# Designing a nanobody against a tetratricopeptide repeat protein

The target is a tetratricopeptide repeat-containing protein from Desulfovibrionaceae, possibly just one domain of it.

Target sequence: MPELKAIADYNRRAMRAAGEGRLEQALLNLSMALRLAREIRRVQLESYSKGNMGLVYLMAGKRREAAVCFRLALQRAKTECGSDHPLCYALKNNIRKMSVRQRSAA

The binder is a nanobody (VHH) of 117 residues.

Starting sequence: QVQLVESGGGLVQSGDSLRLSCTASGRDLDFLYMGWYRQAPGKRRELVADINDLGNTRYADSVKGRFTISRDNTKDTVYLQMNSLKPEDTAVYYCNAIIFFDFKRYWGKGTQVTVSS

This is the structural model for those sequences.
Amino acid sequence: MPELKAIADYNRRAMRAAGEGRLEQALLNLSMALRLAREIRRVQLESYSKGNMGLVYLMAGKRREAAVCFRLALQRAKTECGSDHPLCYALKNNIRKMSVRQRSAA
Amino acid sequence: QVQLVESGGGLVQSGDSLRLSCTASGRDLDFLYMGWYRQAPGKRRELVADINDLGNTRYADSVKGRFTISRDNTKDTVYLQMNSLKPEDTAVYYCNAIIFFDFKRYWGKGTQVTVSS
């Protein structure tokens, strides 16, 4: 399904751009991923992309925006994937990291 | 459409190290998560470790500090380095992956790891 490949590519481009310090470009790519995931009604991919958007906001020092992204993504992921899904674990860990030092990877 | 093949299992002694490999093959290999689960006789399958497409890792408490997961995206391969093995680590180890295309879990056939005292 070409839309699935496009969503995956947008997420990868976004996270590469973020790692290179190009945070505005990262957010643009994630907005494209979110729009496309919504169009094809793939809630798991919306949650995944929203979680990545939270990470980019955190890198930008925008903690309030990051927290909103993580919590919204977690709410949907719990419902659609189950609480034991690795995506849920990653989102819970990112929420925890916003207030404490790093201990484990998500 | 996706196939996971484990290797590196075997019989070792307590205190030894072992490295498991899992290579994926098939179409559309865009992996969100790859990892390892294990199942000992009479027990439920449990997470050992996984790693996401950004390199973030998760470990079971029982293996932290002893096991290390790593991933080579150029080879579609995930590794589990198992150090300081204990008889309690004896199990069938299953490779697991979740892909972007369907968000489904795929499982390997498993590889036996046996740790004698």

The site on the target is mostly helical, running through L4 to M15, Q44 to Y48 and C81 to A90, with R42, D84 and H85 in loops. Numbering is sequential along each chain and follows no antibody scheme.

Every structure and outcome here comes from computational prediction, and none is measured. Each trial makes replacements in the baseline, the best binder so far.

## Trial 1: D53->E

This replacement lengthens an acidic side chain in CDR2. The starting design has no reliable pose, so D53 has no known partners.

D53->E presumably leaves predicted binding on par with the baseline. The model still cannot place the binder, and the replacement is not kept.

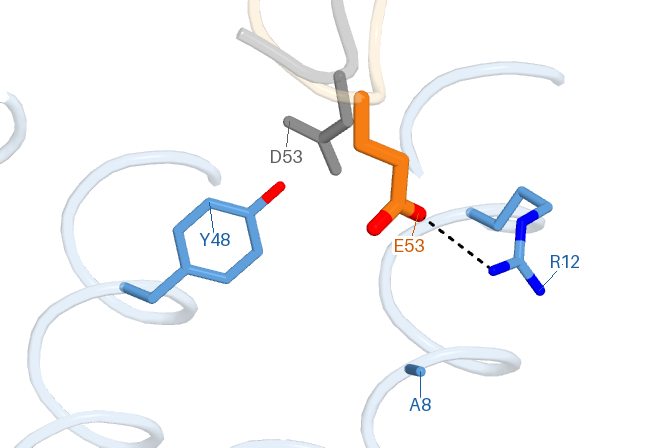
D53->E near target A8, R12 and Y48, with the old side chain gray, the new one orange and target residues blue. Throughout, dashed lines are the polar contacts of just the one model drawn; the text goes by what most predictions agree on, which may be fewer bonds.

## Trial 2: D30->N

In CDR1, D30, also without known partners, becomes a neutral amide.

The predicted binding outlook for D30->N is likely neutral. N30 hydrogen-bonds to target R12, but this brings no clear gain, so D30 stays.

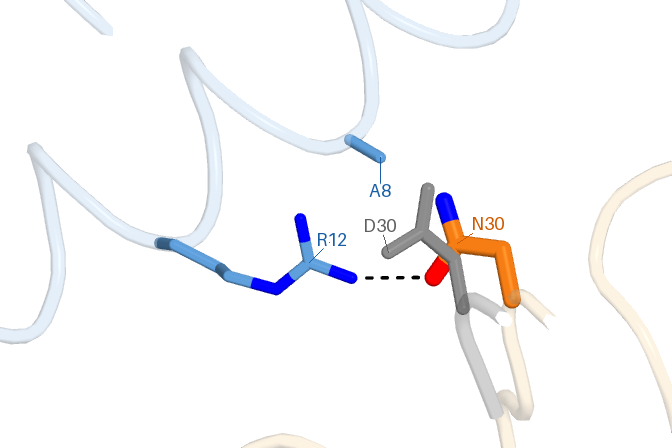
D30->N near target A8 and R12.

## Trial 3: F103->E

An aromatic ring in CDR3, whose contacts are undefined, gives way to an acid.

The F103->E variant probably binds worse, by prediction, and is dropped. No dependable pose emerges, so we can only guess that a nonpolar surface is missed.

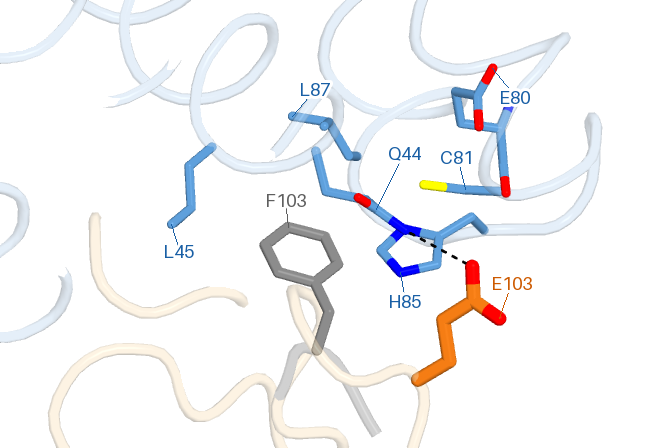
F103->E near target Q44, L45, E80, C81, H85 and L87.

## Trial 4: F103->H

The same phenylalanine becomes a smaller, more polar ring.

For F103->H, predicted binding worsens, and F103 stays. The pose remains uncertain, but a ring alone seems insufficient here.

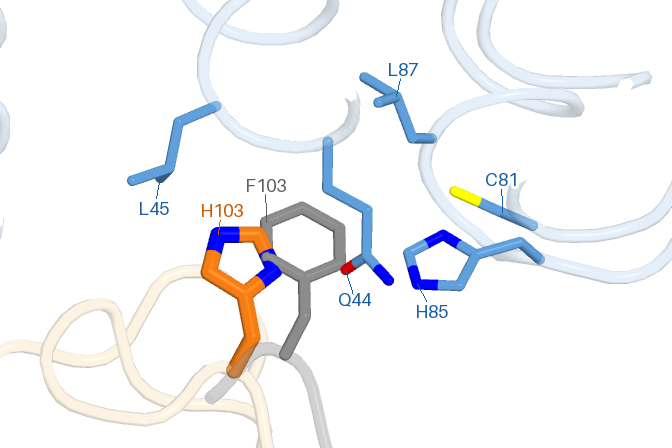
F103->H near target Q44, L45, C81, H85 and L87.

## Trial 5: N56->W, F101->L, F103->Y

CDR2 gains a bulky tryptophan, while CDR3 loses one ring and gains a hydroxyl on another. None of the old residues has established contacts.

Together they make predicted binding weaker, and none is kept. With simultaneous changes and no trustworthy pose, we cannot assign blame.

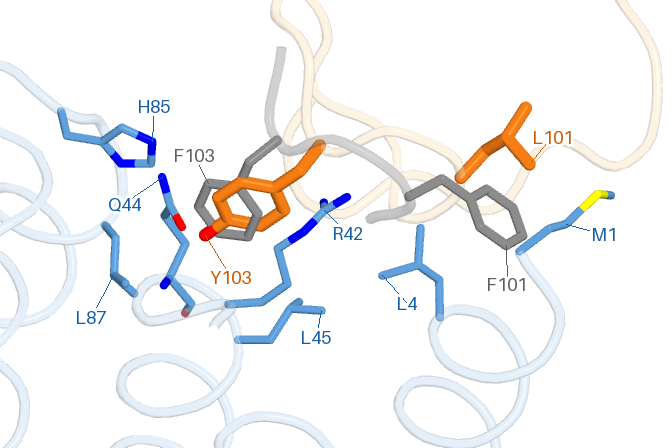
F103->Y and F101->L near target M1, L4, R42, Q44, L45, H85 and L87.

## Trial 6: L32->V, L54->Q, F100->Y

A CDR1 side chain shrinks, one in CDR2 turns polar, and a CDR3 ring gains a hydroxyl. The old residues' partners are unknown.

In predicted binding, this combination is superior to the baseline and replaces it. A credible pose appears, with V32 against target Y48, Q54 against target M15, and Y100 on target A8, L45 and Y48. The new side chains plausibly fit this helical surface better, though this trial cannot divide the credit.

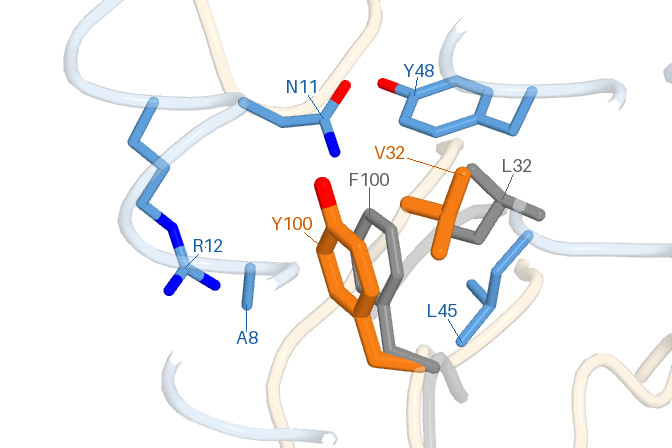
F100->Y and L32->V near target A8, N11, R12, L45 and Y48.

## Trial 7: Y100->E

Y100, which rests on target A8, L45 and Y48, becomes an acid.

The predicted outlook for Y100->E is strongly negative, so Y100 stays. The pose is lost, probably because a carboxylate is costly to bury against this largely nonpolar patch.

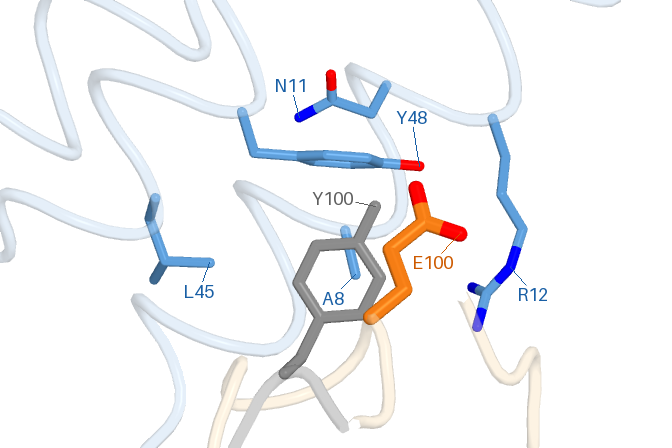
Y100->E near target A8, N11, R12, L45 and Y48.

## Trial 8: Y100->F

Restoring phenylalanine removes only the hydroxyl from the ring lying on target A8, L45 and Y48.

The Y100->F variant is expected to bind worse and is set aside. Its pose is unreliable, which shows that the tyrosine contributes to the predicted gain in trial 6. Y100 shows no hydrogen bond to the target, so the contacts leave the hydroxyl's value unexplained.

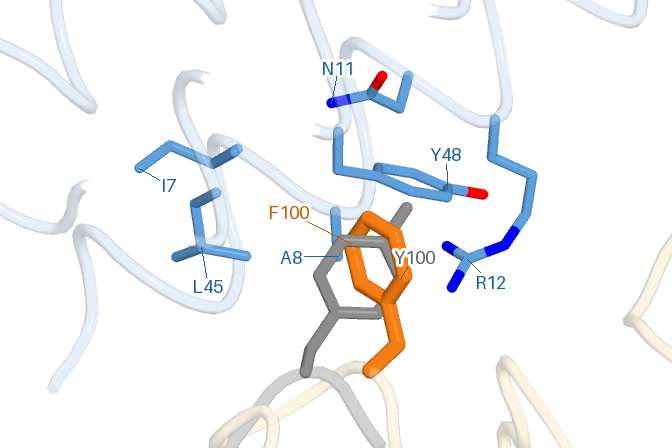
Y100->F near target I7, A8, N11, R12, L45 and Y48.

## Trial 9: Y33->N

In CDR1, Y33 leans on target Y48 and L87. Asparagine is much smaller and polar.

With Y33->N, modelled binding worsens, and the baseline stands. The binder no longer docks convincingly, perhaps because a short amide cannot cover what the ring covers.

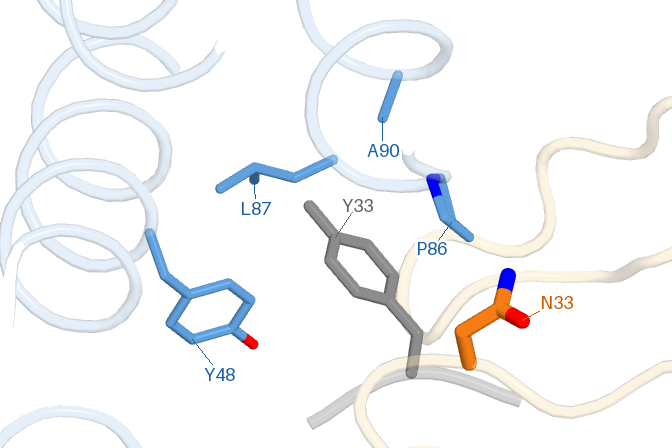
Y33->N near target Y48, P86, L87 and A90.

## Trial 10: Y33->M, I98->Y, R105->T

Y33 touches target Y48 and L87. In CDR3, I98 sits against target H85 and P86, while R105 touches target P86 and hydrogen-bonds to the backbone of target D84.

These replacements make predicted binding weaker and are discarded. No clear pose survives. Losing a ring, crowding position 98 or shortening the arginine could each be responsible.

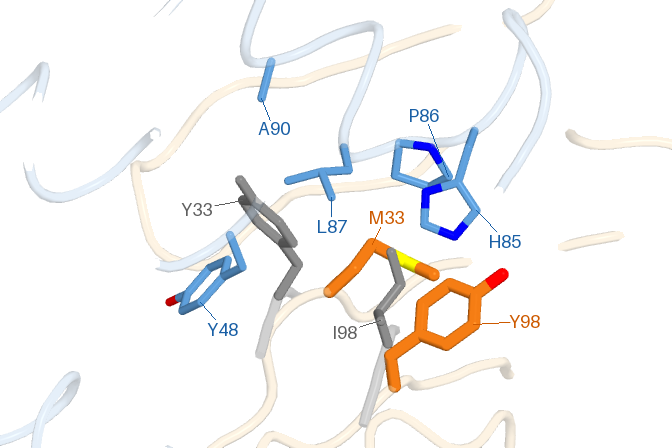
Y33->M and I98->Y near target Y48, H85, P86, L87 and A90.

## Trial 11: I98->V

This replacement trims one carbon from the side chain against target H85 and P86.

I98->V makes the binder far superior in predicted binding, and it enters the baseline. V98 keeps the same partners, and binder R105 gains a salt bridge with target D84. The smaller side chain may let CDR3 settle closer, so that the benefit appears at a neighboring contact.

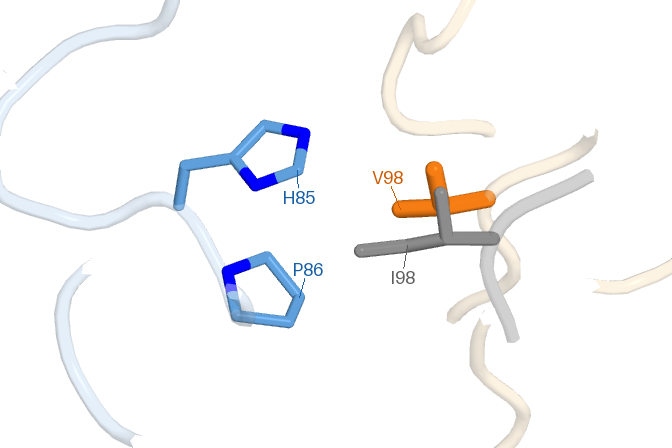
I98->V near target H85 and P86.

## Trial 12: D53->R

D53 now forms a salt bridge with target R12 and a hydrogen bond to target Y48. Arginine reverses its charge.

The predicted outlook for D53->R is sharply negative, and it is not kept. The model loses the pose, likely because attraction to target R12 turns into repulsion.

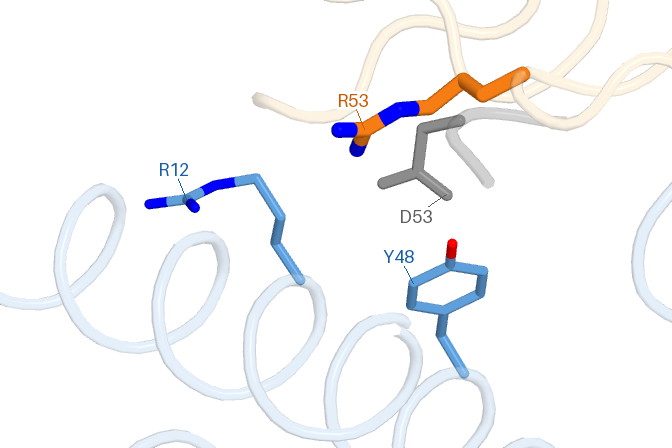
D53->R near target R12 and Y48.

## Trial 13: F103->D

F103 nestles among target Q44, L45, Y48, C81, H85 and L87, and its backbone hydrogen-bonds to target H85. Aspartate is short and charged.

The F103->D variant is predicted to bind far worse, so F103 remains. No reliable pose is found. Aspartate presumably underfills the pocket and buries a charge, consistent with glutamate in trial 3.

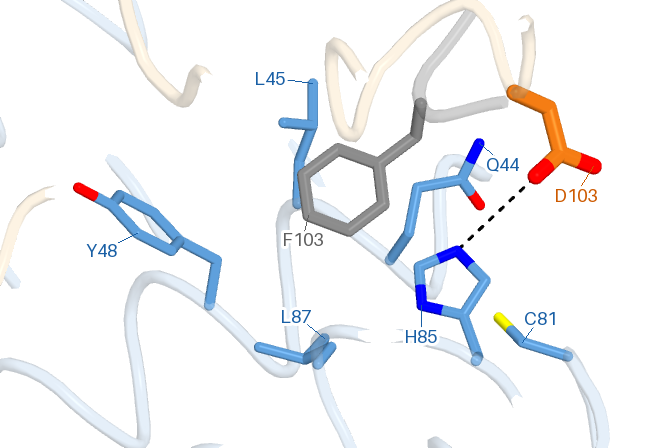
F103->D near target Q44, L45, Y48, C81, H85 and L87.

## Trial 14: Y100->L

The ring on target A8, L45 and Y48 becomes a branched nonpolar side chain.

For Y100->L, computed binding worsens greatly, and tyrosine is retained. L100 touches the same residues, but the rest of the interface shifts. Binder D53 loses its salt bridge with target R12, binder Y33 leaves target Y48, and binder R58 leaves target A90. New packing of D53 on target Y48 and Q54 on target L55 does not compensate. Tyrosine's particular shape may hold the other loops in register.

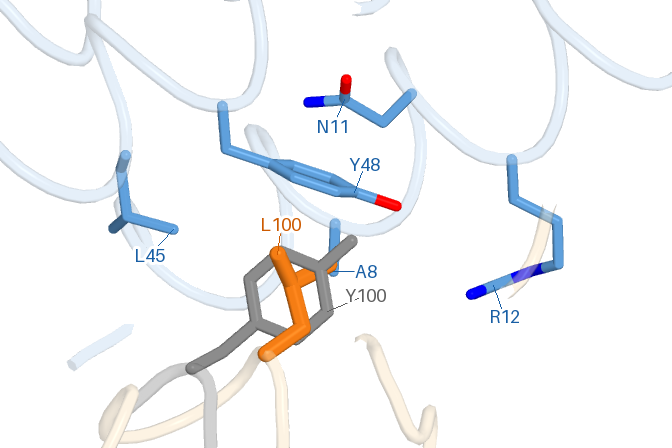
Y100->L near target A8, N11, R12, L45 and Y48.

## Trial 15: Y33->F, Q54->N, F103->Y

Each replacement is conservative. Y33 contacts target Y48, P86 and L87, Q54 touches target M15, and F103 fills its pocket beside target L45 and L87.

Together they make predicted binding much weaker, and the baseline holds. The pose becomes uncertain, and this trial cannot single out a cause.

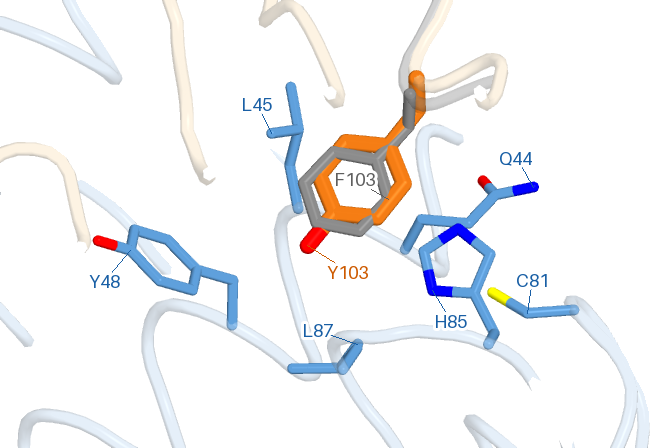
F103->Y near target Q44, L45, Y48, C81, H85 and L87.

## Trial 16: D53->E

The replacement from trial 1 returns in a different background, where D53 pairs with target R12 and hydrogen-bonds to target Y48.

In predicted binding, D53->E is far superior to the baseline and is carried forward. E53 keeps both interactions and also packs against both residues, although binder Y33 loses contact with target Y48. The extra methylene probably improves reach and packing. Its neutral result earlier suggests that this helps only once the rest of the interface is in place.

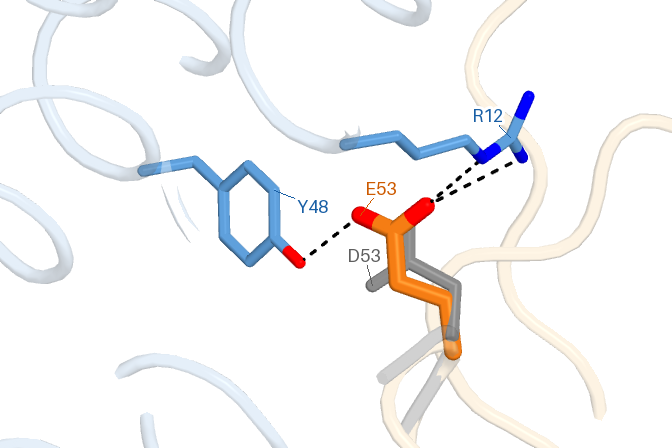
D53->E near target R12 and Y48.

## Trial 17: F103->Y

Here the only change is a hydroxyl on the ring surrounded by target Q44, L45, Y48, C81, H85 and L87.

The predicted outlook for F103->Y is strongly negative, and it is dropped. The binder has no convincing placement, suggesting that the pocket lacks room or a partner for the hydroxyl. This replacement may also account for trials 5 and 15, though their other changes remain untested alone.

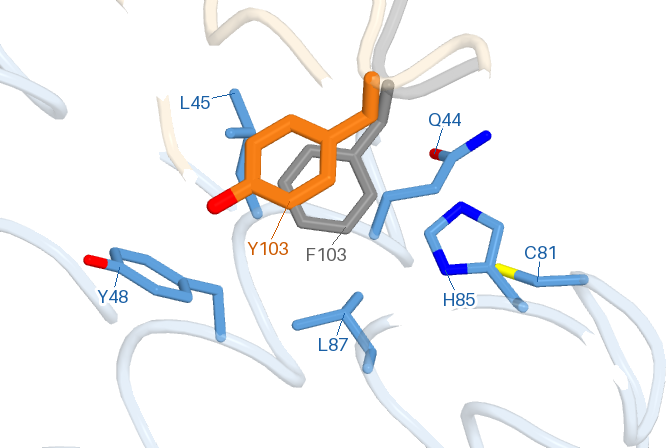
F103->Y near target Q44, L45, Y48, C81, H85 and L87.

## Trial 18: E53->M

E53 packs against target R12 and Y48, with a salt bridge to the first and a hydrogen bond to the second. Methionine has similar length but no charge.

The E53->M variant is expected to bind far worse, so E53 stays. The pose is lost, implying that length cannot stand in for the carboxylate.

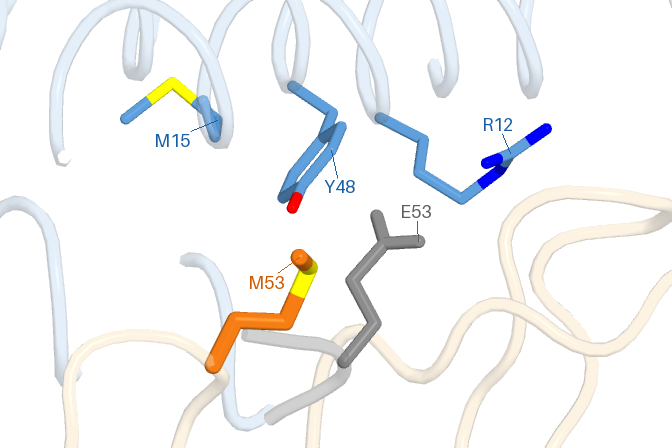
E53->M near target R12, M15 and Y48.

## The best design and what the target wants

The best design is the baseline from trial 16, carrying L32->V, D53->E, L54->Q, I98->V and F100->Y. Its modelled interface is confident, and its predicted binding is far better than the starting design's.

Final sequence: QVQLVESGGGLVQSGDSLRLSCTASGRDLDFVYMGWYRQAPGKRRELVADINEQGNTRYADSVKGRFTISRDNTKDTVYLQMNSLKPEDTAVYYCNAVIYFDFKRYWGKGTQVTVSS

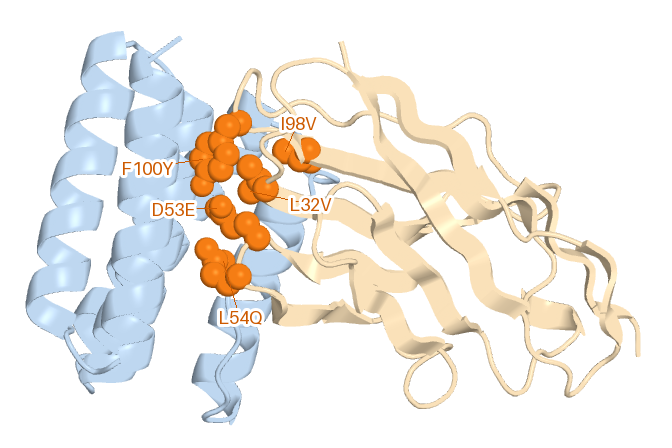
The final complex, with the target pale blue, the binder pale orange and side chains that differ from the start as orange spheres.

The predictions favor two distinct aromatics in CDR3: phenylalanine at 103, in the pocket beside target L45 and L87, and tyrosine at 100, over target A8, L45 and Y48. Beside target H85 and P86 they favor a compact valine at 98, accompanied by a salt bridge from binder R105 to target D84.

Facing target R12 and Y48, they favor an acid at 53, preferably glutamate. Binder D30 also pairs with target R12, and binder Y33 covers target P86 and L87. Binder V32, Q54, R58 and F101 add contacts whose individual worth is untested.

The predictions argue against acids at 100 or 103, a positive or nonpolar side chain at 53, and a small polar one at 33. Even close substitutes fare worse at the CDR3 aromatics: avoid phenylalanine or leucine at 100, and tyrosine or histidine at 103.